# Side-chain replacements in a nanobody against an IscA-like protein

A loop methionine, flanked by a leucine and a run of glycines, is the most distinctive feature of this site on an IscA-like FeS cluster assembly protein from Oscillatoriales. All structures and binding outcomes described here are computed predictions, with no experiment behind them.

Target sequence: MIHLTQSATNEVLRQQSRKNDSNLLFRLGVKSGGCCDWVYTFSLEPSATANDGVYQCGSIKIVIDSHSAPYLEGLTLDYSEDLMGGGFRFDNPNAAKTCSCGHSFVRKS

Starting nanobody: QLQLVESGGGLVQAGGSMRLSCAASRNIYLMRMGWHRQAPGKQRELVAKIDDDEITYADSVKGRFTISRDNTKNTVYLQMNSLKVEDTAVYYCAAKMNGIFGAYWGQGTQVTVSS

Predicted structure:
């Protein structure tokens, strides 16, 4: 199950509003690469495919492909601002180690 | 890993000009880039940032400083004109992936403005 904080939910809604489509799905995923083994990915998309799980988190529909799902189980997505502006933060119980930038991680064995 | 290296700092007289450069170790396309500064005993503060076509300046430097970038050289610049003694600080280059919390920081370059 994926959890979104209020801040993360508000940011996804803001991005949907900027694209004038409140029905866009929020895709979360992982791919190999980055500072560590896995890099988080996210995007707004119009539709899911047969290999996607679709999850309702409040007003946000989240899509996660079957490959990414085990890497993201129990993830809490937050949104924070700092001196360089805002961005998503990934609080992932499946991560043994996270790079200092927060964008990549090593999976727990 | 992204490494950022600032250059171009030094001593300059008030009213003068100086250009800082920030060389990145890899492609900075699609990254938010920025300059911050920290005067002795003060907190680090935003000077300028560039995010795609959107540029933001601190009120204290508007009209005097210009941020720009050259993605083919993976370099960000800060042109500083009409320098004042209060612009004296260590200037830091910063980069972040858009949409991700957290930033990469350079080691900084000293700018000293003498009256």
């Amino acid at each position: 199950m994926i959890h979104l904080t209020q801040s993360a939910t508000n940011e996804v809604l803001r991005q949907q509003s900027r694209k004038n489509d409140s029905n866009l799905l929020f895709r979360l995923g992982v791919k190999s690469g980055g500072c560590c083994d896995w890099v988080y990915t996210f995007s707004l998309e119009p539709s899911a495919t047969a290999n996607d799980g679709v999850y309702q988190c409040g007003s946000i529909k989240i899509v996660i492909d079957s490959h990414s799902a085990p890497y993201l189980e129990g993830l809490t997505l937050d949104y924070s601002e700092d001196l360089m502006g805002g961005g998503f933060r990934f609080d992932n119980p499946n991560a043994a180690k996270t790079c200092s930038c927060g964008h990549s991680f090593v999976r727990k064995s | 890993q992204l490494q950022l290296v600032e250059s171009g700092g030094g001593l300059v007289q008030a009213g003068g000009s100086m250009r800082l450069s920030c060389a990145a170790s890899r492609n900075i396309y699609l990254m938010r880039m920025g300059w911050h500064r920290q005067a002795p005993g003060k907190q680090r503060e935003l000077v300028a940032k560039i995010d795609d076509d959107e540029i933001t300046y601190a009120d204290s430097v508007k009209g005097r400083f210009t941020i720009s970038r050259d993605n083919t050289k993976n370099t960000v610049y800060l042109q500083m004109n009409s320098l004042k003694v209060e612009d004296t600080a260590v200037y830091y280059c910063a980069a972040k992936m858009n949409g991700i919390f957290g930033a990469y920081w350079g080691q900084g370059t000293q700018v000293t403005v003498s009256s």

Numbering is sequential along each chain and follows no antibody scheme. In the starting model, nanobody framework, CDR1 and CDR3 residues surround target Met84, while the CDR3 backbone at Gly99 and Phe101 pairs with a target strand at Phe88. Each mutant is made from, and compared with, the best design so far, called the baseline.

## The strand face and the methionine loop

The CDR3 mutant I100F/F101Y is predicted to associate more readily than the starting design and becomes the baseline. Phe100 keeps the isoleucine's contacts with target Phe42, Phe90 and His103 and also reaches Tyr40, suggesting that a ring suits this aromatic patch. Binder Tyr101 retains the backbone pairing and most of the earlier packing, though not with target Glu81, and binder Met97 now meets target His103. The two replacements cannot be credited separately from this result.

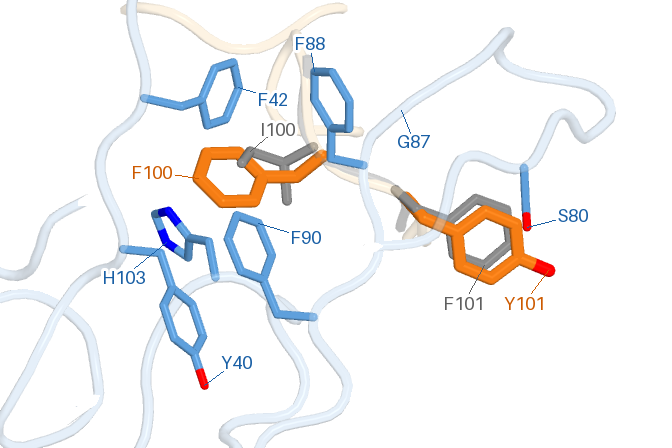
I100F and F101Y, with old side chains in gray, new ones in orange, and target residues including Tyr40, Phe42 and Phe90 in blue. Each close-up shows one of several predicted models, with close polar atoms joined by dashes; the discussion ignores those that don't recur across predictions.

With M33W/A95I, the modelled interface is likely worse than the baseline's. These CDR1 and CDR3 positions only graze target Met84, before and after. New hydrogen bonds form from binder Lys96 to target Gly85 and from binder Tyr101 to target Arg89, so the contacts do not explain the loss.

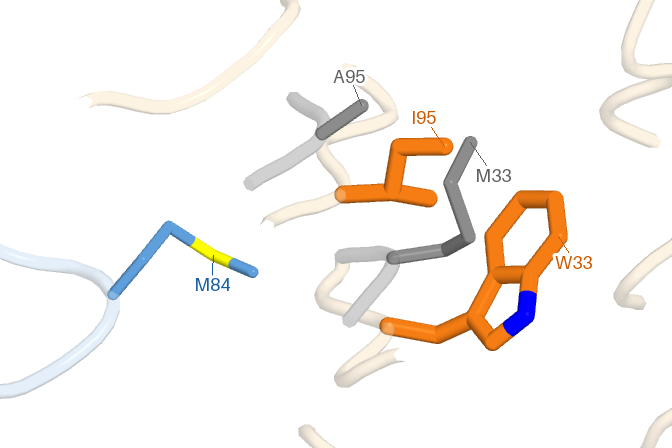
M33W and A95I beside target Met84.

R32V/G99M merits attention because it impairs predicted binding. In CDR1, valine gives up the arginine's hydrogen bond to the target Met84 backbone and most of its packing. Binder Met99 keeps the strand pairing and adds contact with target Phe42 and Phe88, but the extra contact does not make the pair favorable.

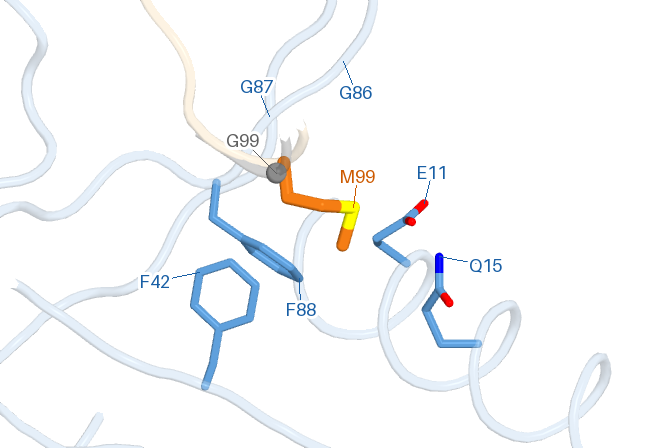
G99M near target Gln15, Phe42 and Phe88.

F100L underperforms the baseline in the prediction. Like the original isoleucine, leucine touches target Phe42, Phe90 and His103 but misses Tyr40. This single replacement supports the inference that the patch is better filled by an aromatic ring than by a smaller aliphatic group.

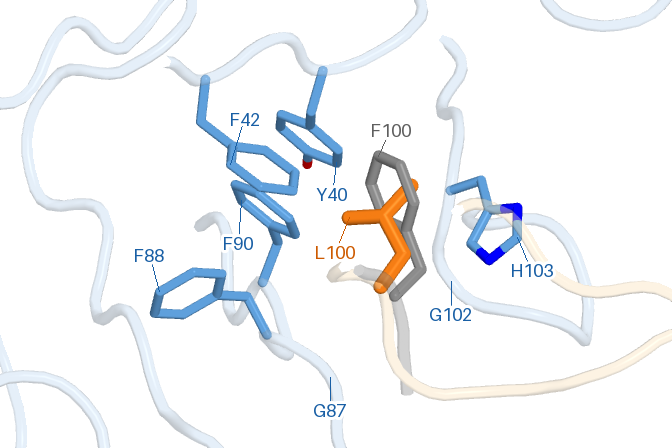
F100L among target Tyr40, Phe42, Phe90 and His103.

For K96E/Y101W, the expected strength of binding shrinks sharply. In the baseline, these CDR3 residues lie against target Met84 and Gly85, and across the surface around target Asp82 and Arg89, respectively. The mutant cannot be placed reliably, so repulsion between the new glutamate and the acidic loop, or crowding by tryptophan, remains conjecture.

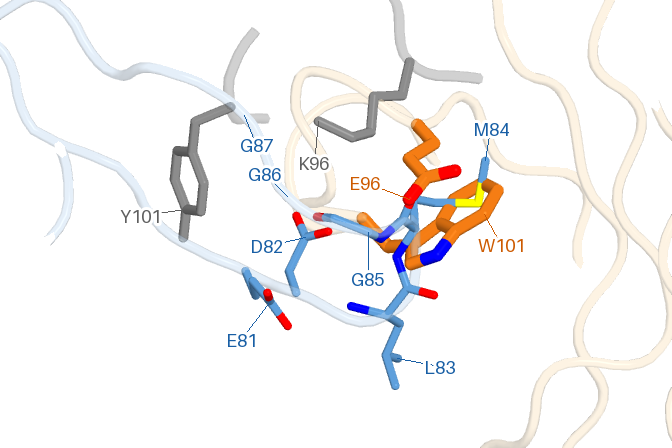
K96E and Y101W laid onto the baseline pose, beside target Glu81 through Gly87.

The CDR3 replacement A103L is computed to stabilize binding and is carried forward. Alanine reaches only target Met84, whereas leucine spans Asp82, Leu83 and Met84. Binder Lys96 also gains contact with target Asp82. The longer nonpolar side chain probably covers loop surface that alanine leaves open.

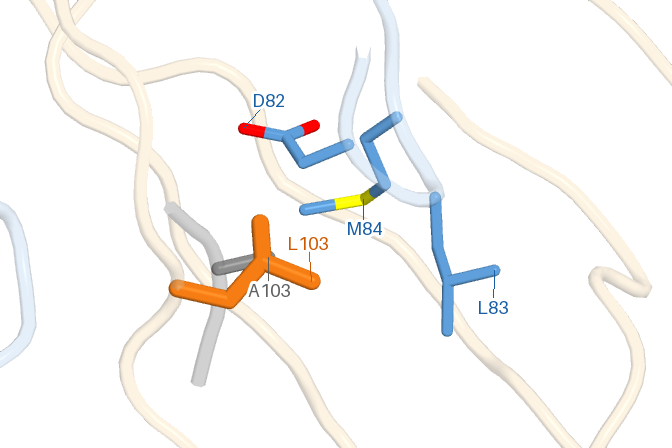
A103L beside target Asp82, Leu83 and Met84.

The R32I/L103P mutant is predicted to associate less readily than the new baseline. Binder Ile32 still rests on target Met84 but cannot make the arginine's hydrogen bond, and binder Pro103 loses target Leu83. Proline may also constrain the CDR3 backbone unfavorably, although this pair does not separate the effects.

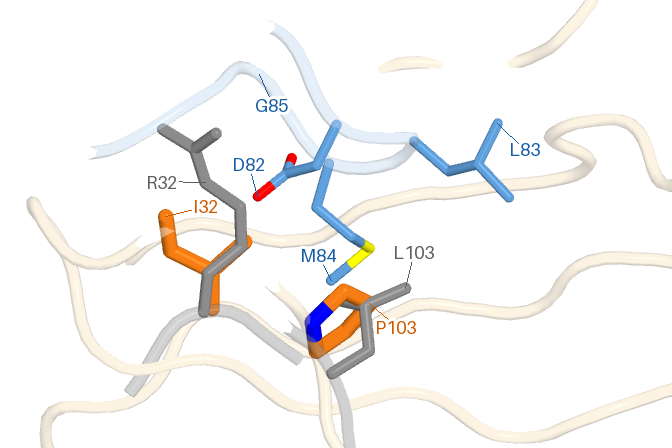
R32I and L103P around target Asp82 through Gly85.

## The aromatic patch and the paired strand

The computed interface of G99L/Y101W is likely worse than that of the baseline. Binder Leu99 adds contacts with target Gln15, Phe42 and Phe88. Binder Trp101 trades packing against target Glu81 for a hydrogen bond to its backbone, and gains another to target His103. Strand pairing persists, and the contacts offer no clear reason for the decline.

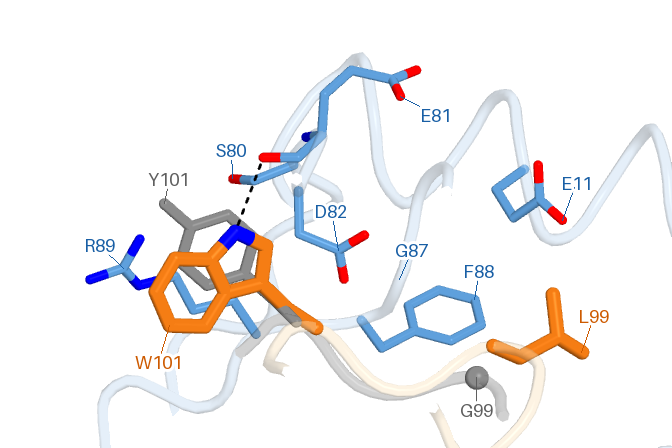
G99L and Y101W with target Glu81, Asp82, Phe88 and Arg89.

F100L deserves a second look, now alongside Leu103, and again impairs predicted binding. Contact with target Tyr40 is lost once more while the rest of the patch stays covered. The preference for phenylalanine thus holds in both backgrounds.

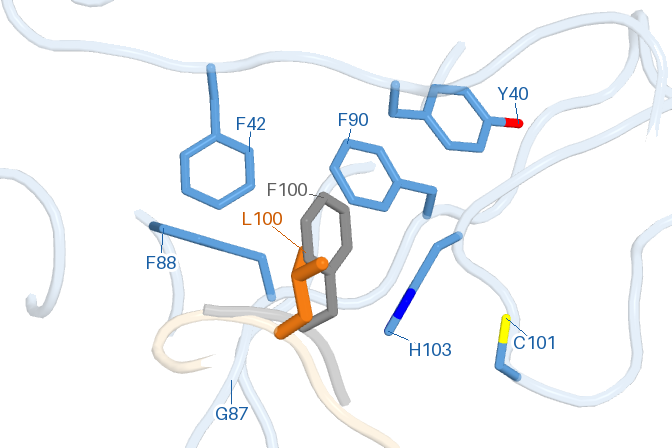
F100L with target Tyr40, Phe42, Phe90 and His103.

Y101E falls far below the baseline in the prediction. Glutamate forms a salt bridge with target Arg89 and a hydrogen bond to Ser80, but forfeits the ring's packing across target Ser80, Glu81, Asp82 and Gly87. Binder Gly102 and Leu103 also disengage from target Asp82. Broad coverage appears to matter more than the new polar bonds, and the nearby target acids may repel the added charge.

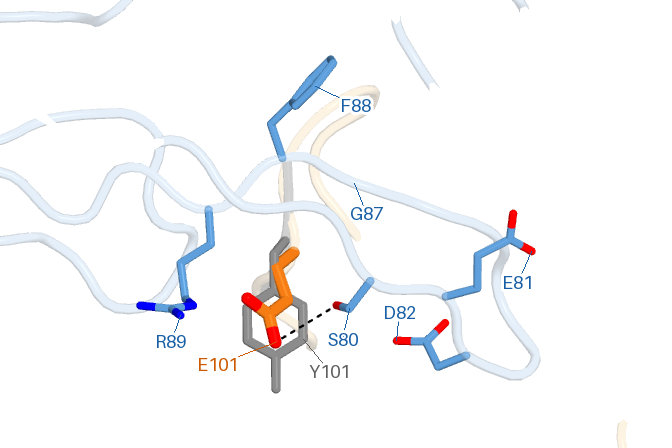
Y101E near target Ser80, Glu81, Asp82 and Arg89.

For G34H/F100N, predicted binding strength drops steeply. Histidine adds bulk at a CDR1 glycine that scarcely reaches target Met84, while asparagine puts a small polar amide where a ring filled the aromatic patch. Either could be costly, but no dependable pose is available to tell.

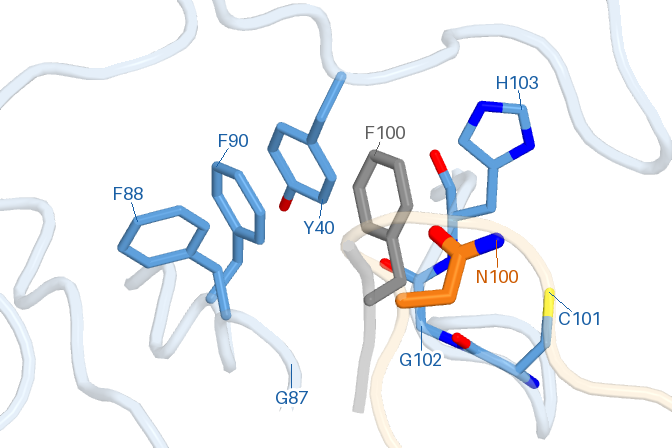
F100N laid onto the baseline pose, near target Tyr40, Phe90 and His103.

## The rim of the methionine loop

R32I/I55T is predicted to be stabilizing for binding and becomes the baseline. Binder Ile32 loses the hydrogen bond and only brushes target Met84, and CDR2 position 55 has no lasting target contact with either side chain. Elsewhere, binder Leu46, Met97 and Tyr104 gain contact with target Met84, Cys101 and Ser100, respectively. A small resettling of the interface may explain the gain, which cannot be assigned to either replacement. The arginine is evidently dispensable in this combination.

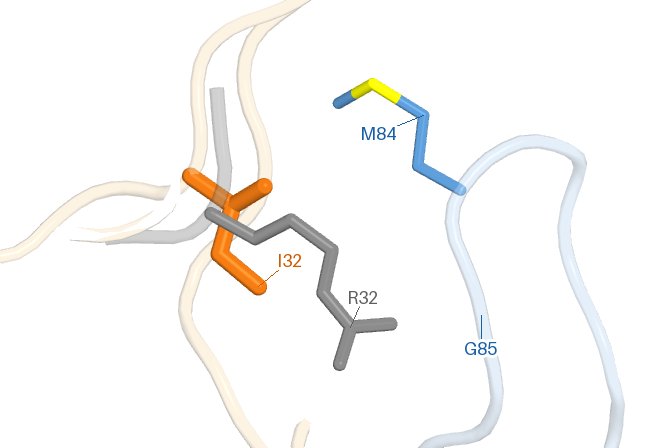
R32I beside target Met84 and Gly85.

The K49M/G99L mutant is expected to associate less readily than this baseline. In CDR2, methionine exchanges the lysine's hydrogen bond to the target Met84 backbone for packing, while binder Leu99 reaches target Gln15 and Phe42. Binder Ile32 gains contact with target Met84, but binder Leu46 and Ala94 lose it, and Lys96 leaves target Gly85. The loop may therefore sit less snugly.

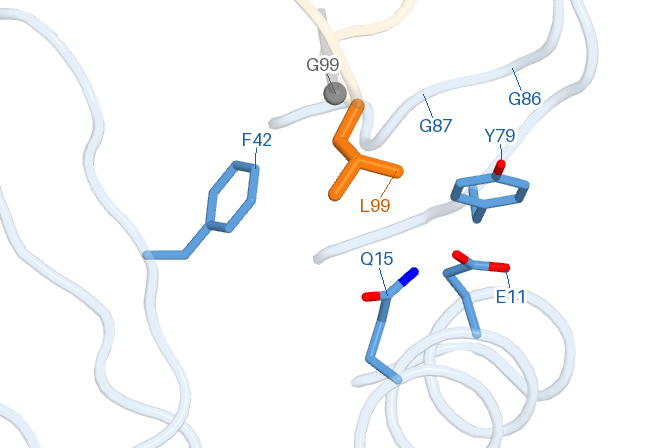
G99L near target Glu11, Gln15 and Phe42.

## Between the cysteine loop and the methionine loop

With G34W/G102L, the modelled interface is likely far worse than the baseline's. Binder Gly34 lies at the edge of target Met84, and the backbone of CDR3 Gly102 hydrogen-bonds to target Asp82. These glycines may leave no room for large side chains, although the mutant's placement is too uncertain to show this.

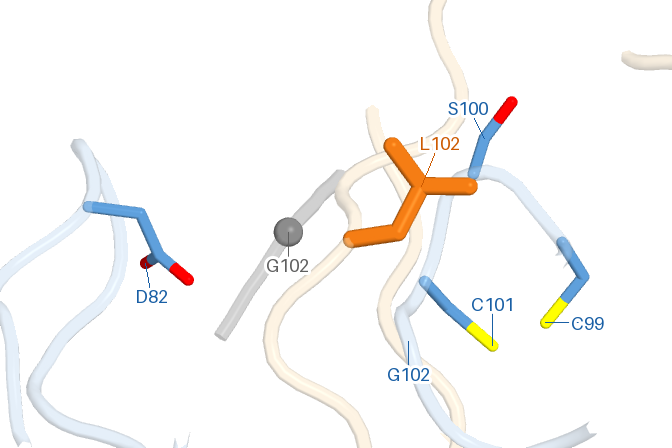
G102L laid onto the baseline pose, near target Asp82, Ser100 and Cys101.

Y104M is of interest because it leaves predicted binding about unchanged. Methionine at this CDR3 position keeps contact with target Cys101 and loses Ser100, suggesting that the ring contributes little here. The baseline retains Tyr104.

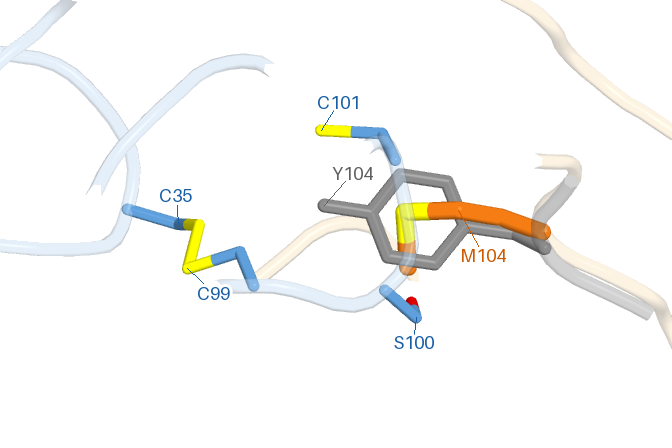
Y104M beside target Cys35, Cys99, Ser100 and Cys101.

M97P/L103P underperforms the baseline by a wide predicted margin. Binder Pro97 keeps target His103 but loses Cys101, and binder Pro103 again misses target Leu83. Binder Leu46, Lys96 and Tyr104 also shed contacts, despite gains at Ile32 and Tyr101. Two prolines plausibly distort CDR3 as well as shortening its reach.

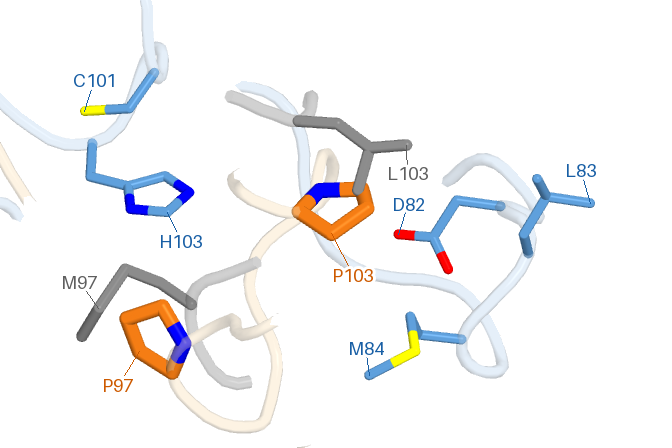
M97P and L103P with target Leu83, Met84, Cys101 and His103.

For Y101G/L103E, the computed strength of binding shrinks greatly. Glycine preserves the backbone pairing with target Phe88 but none of the tyrosine's packing. Glutamate replaces the leucine's loop contacts with a negative charge close to target Asp82. Binder Lys96 and Gly102 lose contacts with that aspartate, and binder Trp105 leaves target Leu83. Lost surface and repulsion probably both contribute.

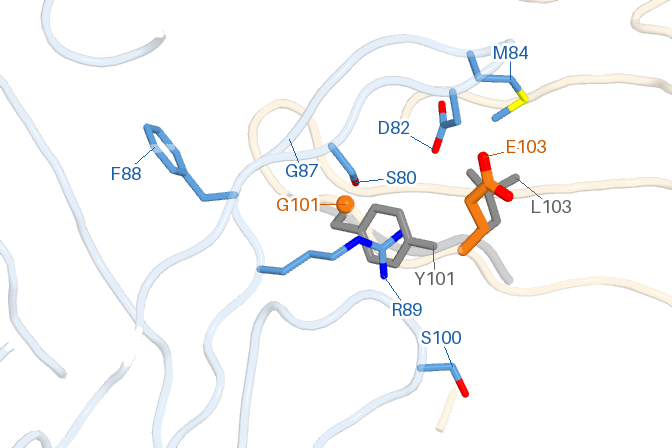
Y101G and L103E near target Asp82, Met84, Phe88 and Arg89.

G99S/L103D is predicted to be strongly destabilizing for binding, and no trustworthy arrangement of the complex emerges. Serine adds a side chain to the strand-pairing glycine, while aspartate removes the leucine's nonpolar cover of the loop. Repulsion from target Asp82 is a reasonable inference, but the serine cannot be excluded as a cause.

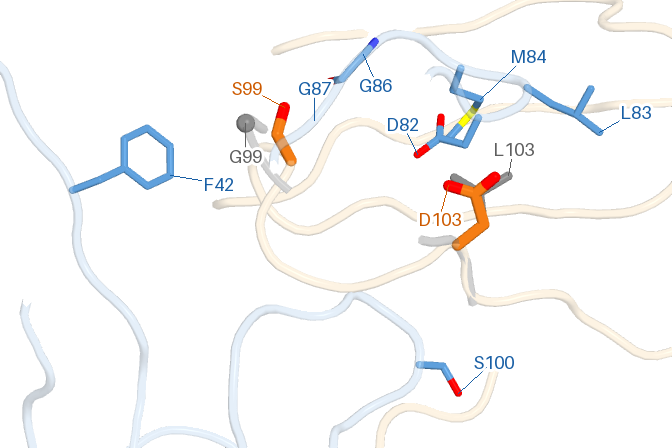
G99S and L103D laid onto the baseline pose, near target Phe42, Asp82, Leu83 and Met84.

## The whole interface

The best design is the R32I/I55T mutant, which also carries I100F, F101Y and A103L. Its predicted binding is far better than that of the starting nanobody, and its interface is modelled with moderate confidence.

Final sequence: QLQLVESGGGLVQAGGSMRLSCAASRNIYLMIMGWHRQAPGKQRELVAKIDDDETTYADSVKGRFTISRDNTKNTVYLQMNSLKVEDTAVYYCAAKMNGFYGLYWGQGTQVTVSS

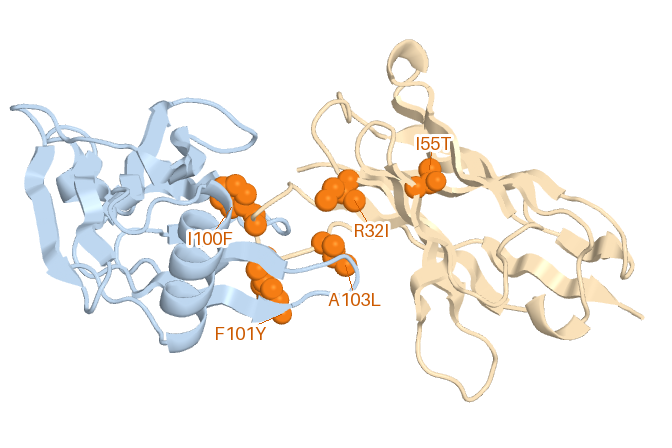
The final complex, with the target in pale blue, the nanobody in pale orange and the side chains that differ from the start as orange spheres.

The predictions favor a binder whose CDR3 pairs with the target strand at Phe88 and covers the surface on either side. The clearest preferences are phenylalanine at binder position 100 to reach target Tyr40, an aromatic ring such as tyrosine at 101 to lie between target Ser80 and Arg89, and leucine at 103 to cover target Asp82 through Met84. In the final model, binder His36, Leu46, Ala94 and Trp105 enclose target Leu83 and Met84. Binder Lys49 hydrogen-bonds to that loop's backbone, and Lys96 forms a salt bridge with target Asp82. Binder position 104 accepts methionine, and isoleucine at 32 is favored when paired with threonine at 55.

The predictions disfavor an acid at binder position 101, even one that forms a salt bridge. On the weaker evidence of paired replacements, they also disfavor acids at 96 and 103, prolines at 97 and 103, and added side chains at binder Gly34, Gly99 and Gly102.